A nanobody against an alphaproteobacterial solute-binding protein: how changes at the interface fared

The surface covered by this binder is a greasy hollow with a charged rim. It belongs to a solute-binding protein family 3/N-terminal domain-containing protein from Alphaproteobacteria, and the binder is a nanobody, a single antibody domain that makes contact mainly through three loops, CDR1, CDR2 and CDR3. The structures and the binding outcomes described here all came from computational prediction; nothing was measured at the bench.

Target sequence: MEIARHLLPNLGVPSIQFIETEFSELLDGLTDGRWAMTTGLFITEARRERVDFSRPIWELPDGLLIRSETAADIHGYTSLAQSPTRRLGIIQDQVQHQTARRLGVPNDRISLFNTYEAAAHAVRAGTIDAYASVALAHRGHLALNPDPYLTVVEVPSTEKPPERGGFAFAKTDASLRQAVDTALTAFVNTPPHHALAARFGFSLPA

Starting nanobody sequence: DVQLQASGGGSVQAGGSLRLSCVASQNIILFDFMGWYRQVPGSQRERVALISILVQQLAGSVEGRFTISRDNAKNSIYLQMNNLKPEDSAVYYCRANNDDDYWGQGTQVTVSS

Residues are numbered sequentially along each chain, not by an antibody scheme. On the target, I3, I57, W58, L60, V134, L136, A137 and F202 formed the main hydrophobic area, and F23, T39, L41 and F42 lay beside the basic residue R47. E20 and E22 added negative charge. In the starting model, CDR1 residue I29 sat against L60, V134, L136 and A137, while CDR2 residues I53 and L54 covered W58 and its neighbors. Two binder aspartates, D32 in CDR1 and D99 in CDR3, formed salt bridges with the target's R47. D32 also hydrogen-bonded through its side chain to the backbone of F42.

The first mutant combined I29→T in CDR1 with D99→G in CDR3. Grafting this pair onto the parent sequence was predicted to loosen its grip on the target severely, so the parent was kept. I29 had covered a hydrophobic patch and D99 had paired with the target's R47, but neither replacement could be placed with confidence. Threonine is smaller and more polar, and glycine has no charge to offer R47, which may account for the loss, though the two mutations were not separated.

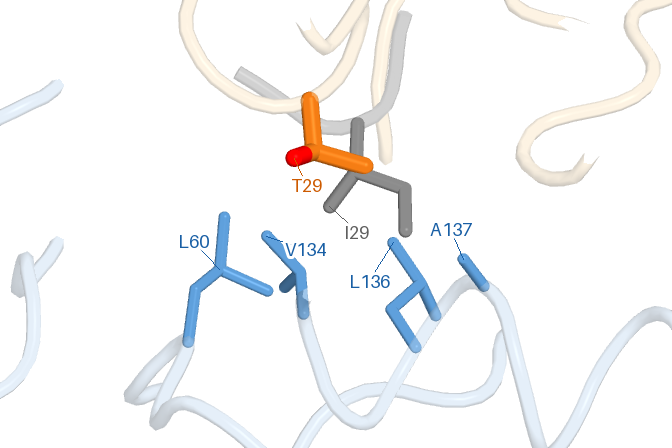
Close-up of I29→T, with the old side chain in gray, the new one in orange and target residues L60, V134, L136 and A137 in blue. Throughout, dashed lines are the polar contacts of just the one model drawn; the discussion ignores those that don't recur across predictions.

The next mutant carried one mutation, N97→D in CDR3. Following it, binding to the target was predicted to be enhanced, and D97 was carried forward. Both the old asparagine and the new aspartate rested on the target's F23, and elsewhere framework residue A73 lost its contact with H141. The contacts therefore do not explain the gain.

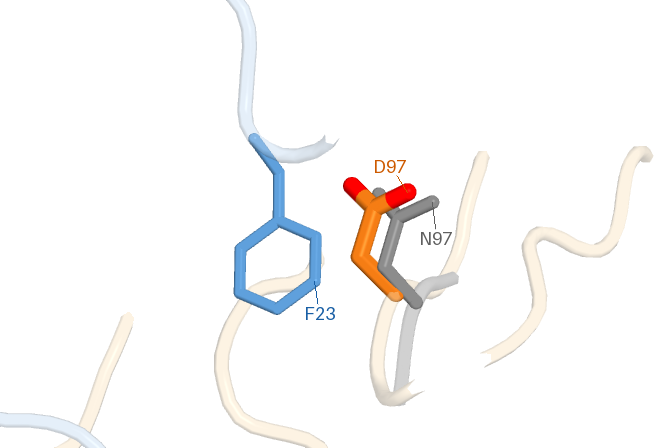
Close-up of N97→D beside target residue F23.

V55→N in CDR2 was then paired with D99→Y in CDR3. Per the model, the pair probably lowers affinity for the target by a wide margin, and the parent sequence stayed as it was. V55 had made only slight contact with M1 and T39, whereas D99 held its salt bridge with the target's R47. Neither new side chain had a reliable position. Tyrosine cannot replace the lost negative charge, a plausible reason for the drop, but the pair leaves the blame unassigned.

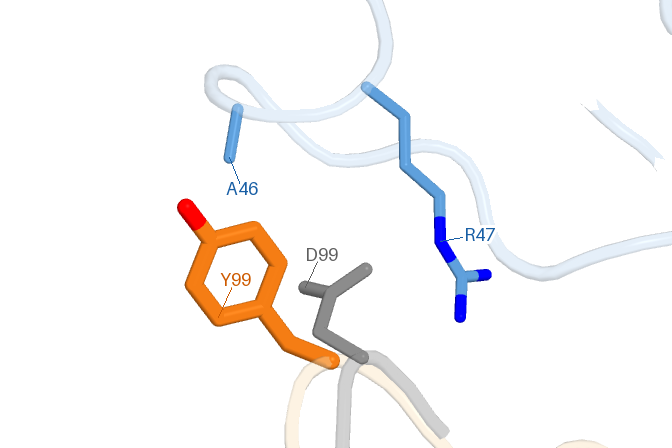
Close-up of D99→Y near target residues A46 and R47.

Four mutations came together in the following mutant: I29→Y in CDR1, I53→M and V55→F in CDR2, and D101→G in CDR3. Versus the parent sequence, this variant was predicted to be the stronger binder, and all four were carried forward. Y29 rested on L60 and V134, where I29 had most recently touched V134 and L136. M53 kept W58, L60 and F202 and added L136, while F55 turned a slight touch into firm contact with T39. Position 101 had no steady target contact before or after. The broader hydrophobic cover in CDR2 may have helped, even though binder R95 lost its salt bridge with E22; no single mutation can claim the gain.

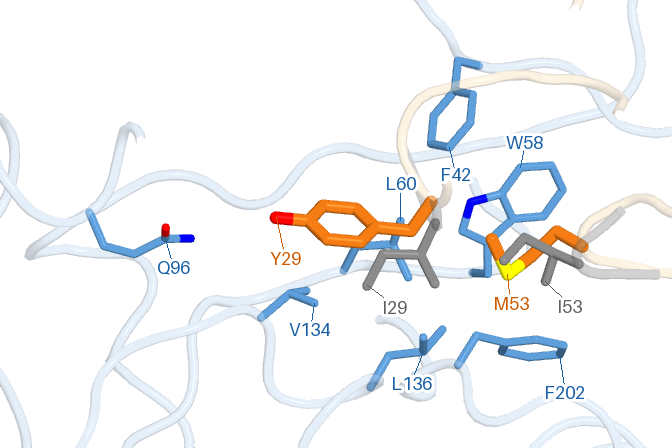
Close-up of I53→M and I29→Y, with target residues W58, L60, V134, L136 and F202 among those drawn.

Another set of four joined Y29→F and F33→R in CDR1 with S52→D in CDR2 and D99→L in CDR3. This combination was predicted to weaken binding to the target greatly, and it was dropped. F29 actually touched more of the hydrophobic patch, adding L136 and A137. R33 kept F23 but lost T39, D52 lost a slight touch on F200, and L99 lay against the target's R47 without a salt bridge. The missing charge pair is one likely contributor among several.

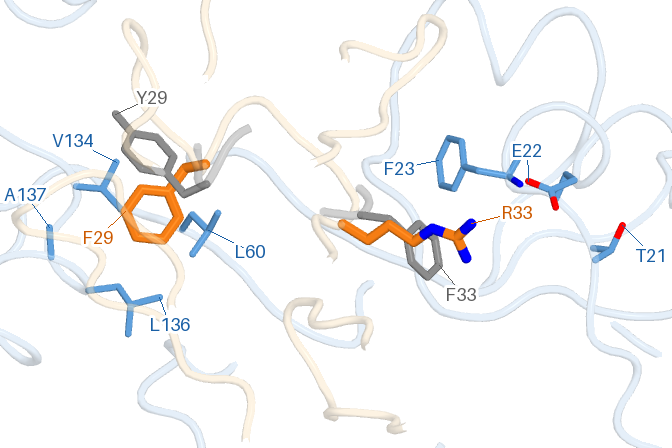
Close-up of Y29→F and F33→R, with target residues E22, F23, L60, V134, L136 and A137 among those drawn.

Y29→L in CDR1, F55→L in CDR2, and N98→D and D100→G in CDR3 made up the next mutant. Grafting them onto the parent sequence was predicted to leave its grip on the target unchanged, so none was adopted. L29 contacted V134, L136 and A137, but L55 gave up firm contact with T39 for slight touches. D98 behaved like N98, and position 100 never reached the target steadily. N27 exchanged its hydrogen bond to Q94 for one to S133, and binder R47 lost its salt bridge with E20. Gains and losses may simply have offset one another.

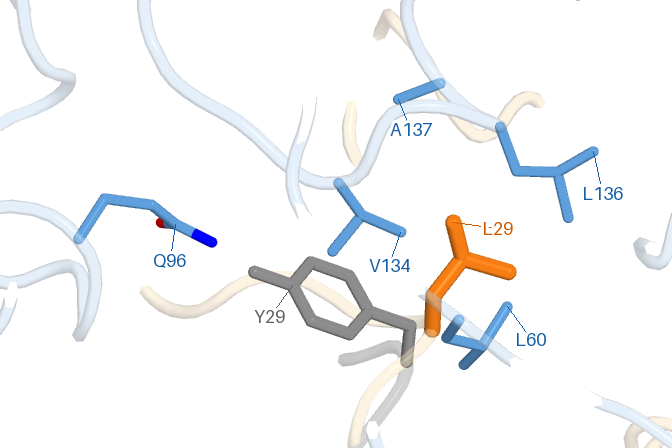
Close-up of Y29→L with target residues L60, Q96, V134, L136 and A137.

L54→M was tested alone, in the middle of CDR2. Following it, predicted binding was unaltered, and the parent sequence kept its leucine. L54 had covered I57, W58 and F202; M54 held the first two, gained I3 and F167, and lost F202. One flexible hydrophobic side chain had replaced another, which fits the even result.

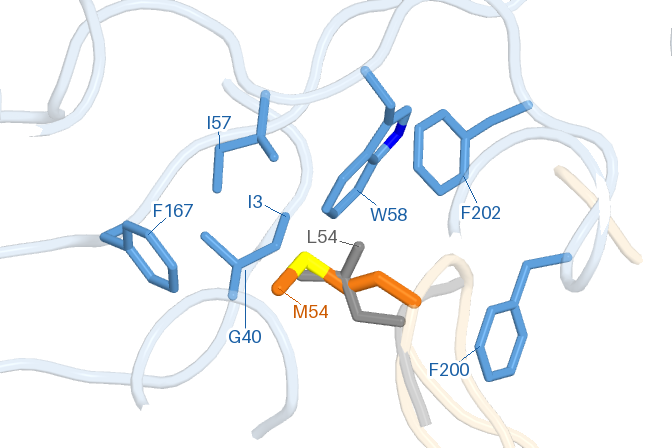
Close-up of L54→M with target residues I3, I57, W58, F167 and F202 among those drawn.

The same L54→M was then joined by its neighbor, Q56→I. Per the model, this pair probably boosts affinity for the target, and both mutations were carried forward. M54 made the same contacts as it had alone, while position 56 went from slight touches on R199 and F200 to firm contact with F200. Since L54→M by itself had changed nothing, the gain points to I56, whose hydrophobic side chain suits an aromatic neighbor better than glutamine's polar one.

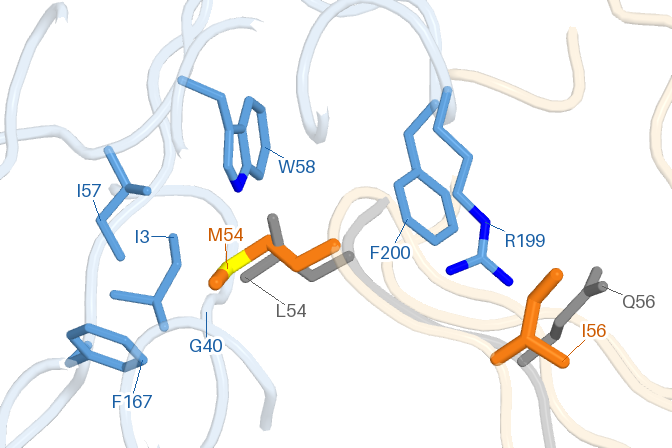
Close-up of L54→M and Q56→I with target residues I3, I57, W58, F167 and F200 among those drawn.

F31→M in CDR1 and S52→A in CDR2 were tried next as a pair. Versus the parent sequence, the double mutant was predicted to be the stronger binder, and it became the new parent. Yet both positions only grazed the target, 31 at F42 and 52 at F200, and those touches did not change. Nearby, M54 traded F167 for F202. That is too little to explain the gain or to divide it between the two.

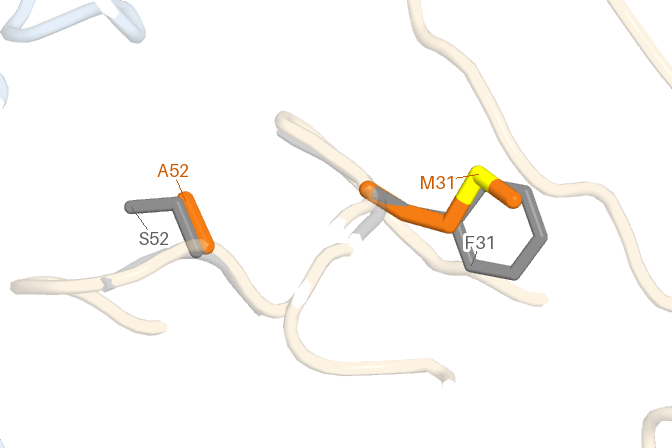
Close-up of F31→M and S52→A, where no target residue is close enough to be drawn.

A further mutant changed three CDR1 residues, Y29→W, L30→Y and D32→N, along with D99→Q in CDR3. The set was predicted to weaken binding to the target drastically, and the parent sequence was retained. W29 still covered L60, V134 and A137, and Y30 gained only slight touches. N32 kept its hydrogen bond to the F42 backbone but lost both its salt bridge with the target's R47 and its contact with F42; Q99 merely grazed R47. Removing both negative charges facing that arginine is the likeliest cause, although the set was not taken apart.

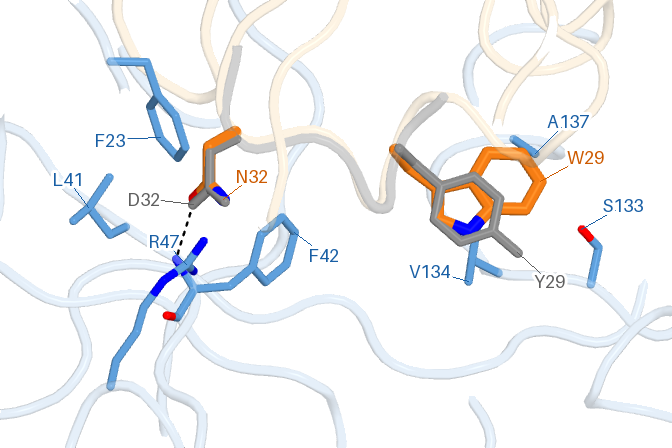
Close-up of Y29→W and D32→N with target residues F23, L41, F42, R47, V134 and A137 among those drawn.

D32→E and F33→L, side by side in CDR1, formed the next pair. Grafting them onto the parent sequence was predicted to loosen its grip on the target severely, and neither was kept. E32 retained every listed contact of D32, including the salt bridge. L33 held F23 but lost L26 and T39, and Y37 in the framework let go of E22. Those losses may contribute, but the contacts do not fully account for so large a drop.

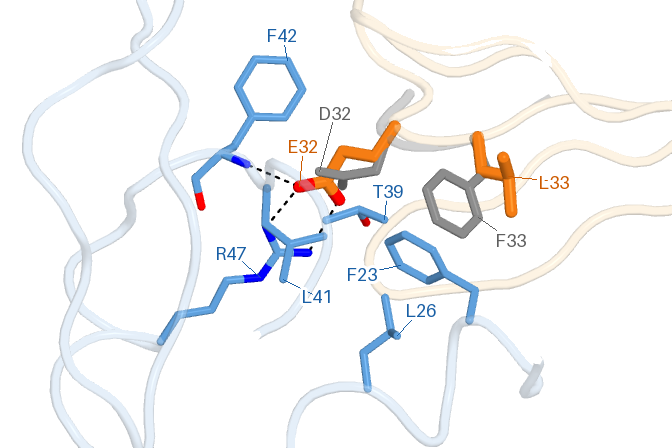
Close-up of D32→E and F33→L with target residues F23, L26, T39, L41, F42 and R47.

F33→L returned, this time with F55→W in CDR2. Following this pair, predicted binding was unaltered, and the parent sequence stayed in place. L33 again kept only F23, and W55 held T39 just as F55 had. Y37 again lost E22, but binder R47 gained a salt bridge with that same glutamate, which may have balanced the loss. The result also casts more suspicion on D32→E in the previous mutant, without proving it.

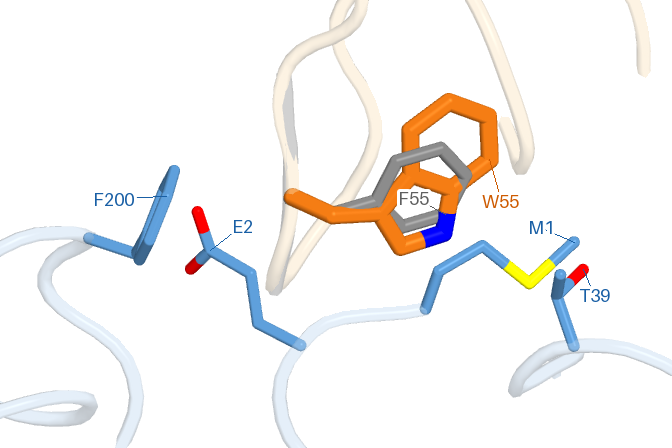
Close-up of F55→W with target residues M1, E2, T39 and F200.

N27→M in CDR1 was combined with D99→L in CDR3. Per the model, the pair probably lowers affinity for the target, by a clear but not extreme margin, so it was set aside. M27 lay against Q94 where N27 had hydrogen-bonded to it, and L99 touched the target's R47 without a salt bridge. Both changes replaced a polar or charged interaction with a hydrophobic contact, a reasonable explanation that cannot be split between them.

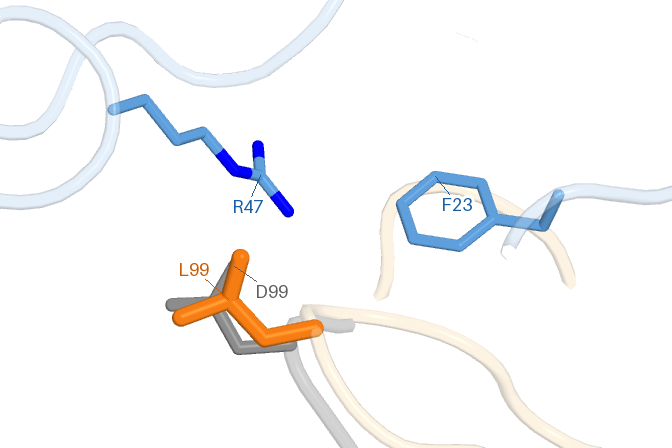
Close-up of D99→L with target residues F23 and R47.

L30→F in CDR1 was tested on its own. Versus the parent sequence, the variant was predicted to be an equally good binder, and L30 was kept. Leucine had grazed F42; phenylalanine did the same and also brushed E163. With so little contact on either side, there was little to gain or lose.

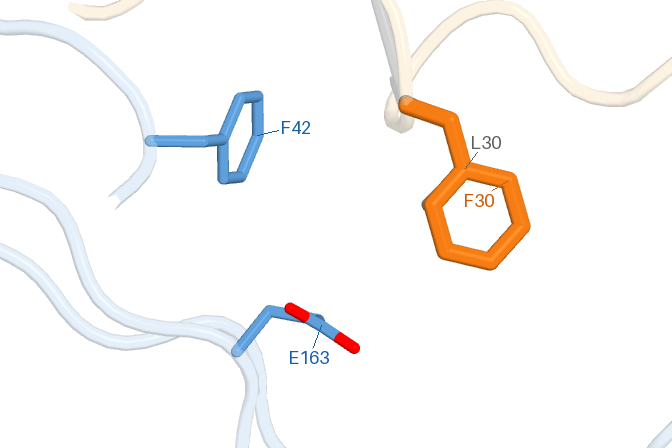
Close-up of L30→F with target residues F42 and E163.

Y29→F and D32→I, both in CDR1, came next. Together they were predicted to weaken binding to the target very strongly, and the parent sequence was unchanged. Y29 had contacted V134 and L136, and D32 had joined F23, L41, F42 and R47, but neither new side chain settled into a dependable position. Isoleucine can supply neither the charge nor the hydrogen bond of D32, which probably matters, though Y29→F may have added to the damage.

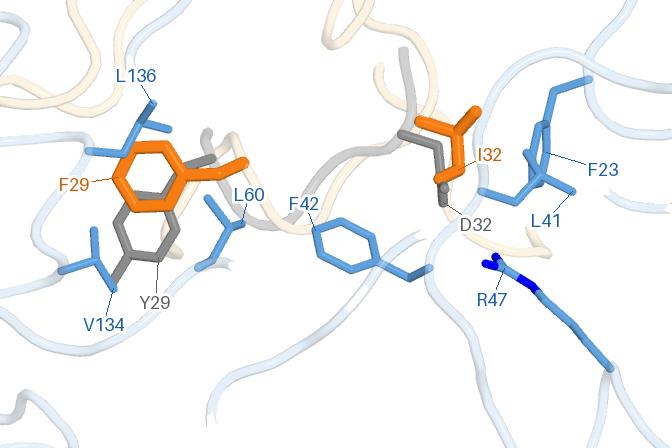
Close-up of D32→I and Y29→F with target residues F23, L41, F42, R47, L60, V134 and L136.

One more mutant paired A52→I with F55→L in CDR2. Grafting the pair onto the parent sequence was predicted to loosen its grip on the target severely, and it was rejected. I52 gained contact with T39, while L55 lost its own firm contact there and only brushed M1 and F200. F55→L had been tolerated earlier within another set, so the bulkier residue at 52 is the stronger suspect, but it was never tested alone.

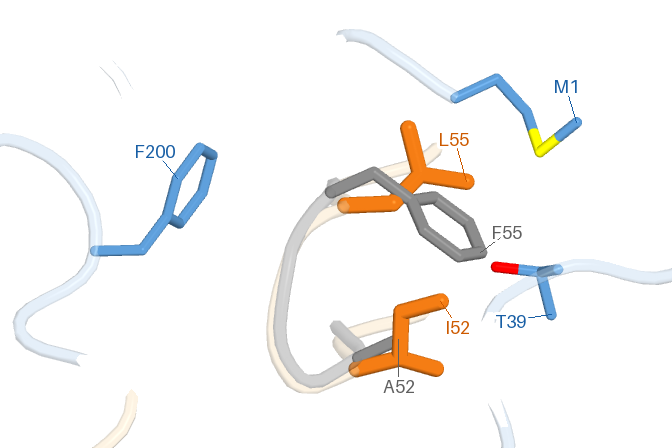
Close-up of F55→L and A52→I with target residues M1, T39 and F200.

The overall best design was therefore the parent sequence left standing after the F31→M and S52→A pair. It carried I29→Y, F31→M, S52→A, I53→M, L54→M, V55→F, Q56→I, N97→D and D101→G, and was predicted to bind far better than the starting nanobody.

Best design sequence: DVQLQASGGGSVQAGGSLRLSCVASQNIYLMDFMGWYRQVPGSQRERVALIAMMFIQLAGSVEGRFTISRDNAKNSIYLQMNNLKPEDSAVYYCRADNDDGYWGQGTQVTVSS

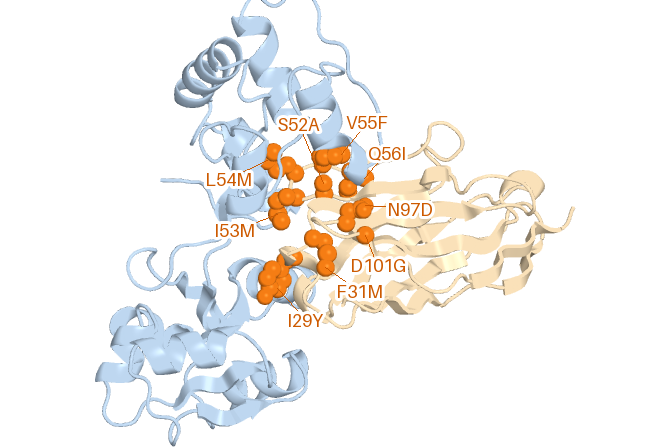
The whole final complex, with the target in pale blue, the binder in pale orange and the side chains that differ from the start as orange spheres.

What the predictions favor for this target is an acidic anchor beside a hydrophobic CDR2. The target's R47 wants negative charge, supplied by D32 and D99. Every set that altered either residue was predicted to be weaker, though always alongside other mutations. Even glutamate at 32 appeared only in a much weaker pair, so aspartate itself looks the safer choice there.

In CDR2, positions 53 to 56 should present hydrophobic side chains to I3, I57, W58, L60, T39, F200 and F202. Methionine and leucine looked interchangeable at 54, and isoleucine at 56 has the clearest support. Position 55 accepted phenylalanine, with tryptophan or leucine tolerated in some combinations. Position 52 is best kept small: aspartate and isoleucine there occurred only in much weaker sets.

In CDR1, tyrosine at 29 is a sound choice against V134 and L136. Leucine was tolerated in one set, while threonine, phenylalanine and tryptophan appeared only in much weaker ones. Phenylalanine at 33 covers F23, L26 and T39; leucine gave mixed results, and arginine is best avoided. Asparagine at 27 can hydrogen-bond to Q94, and position 30 matters little. In CDR3, aspartate at 97 is favored, for reasons the contacts leave open.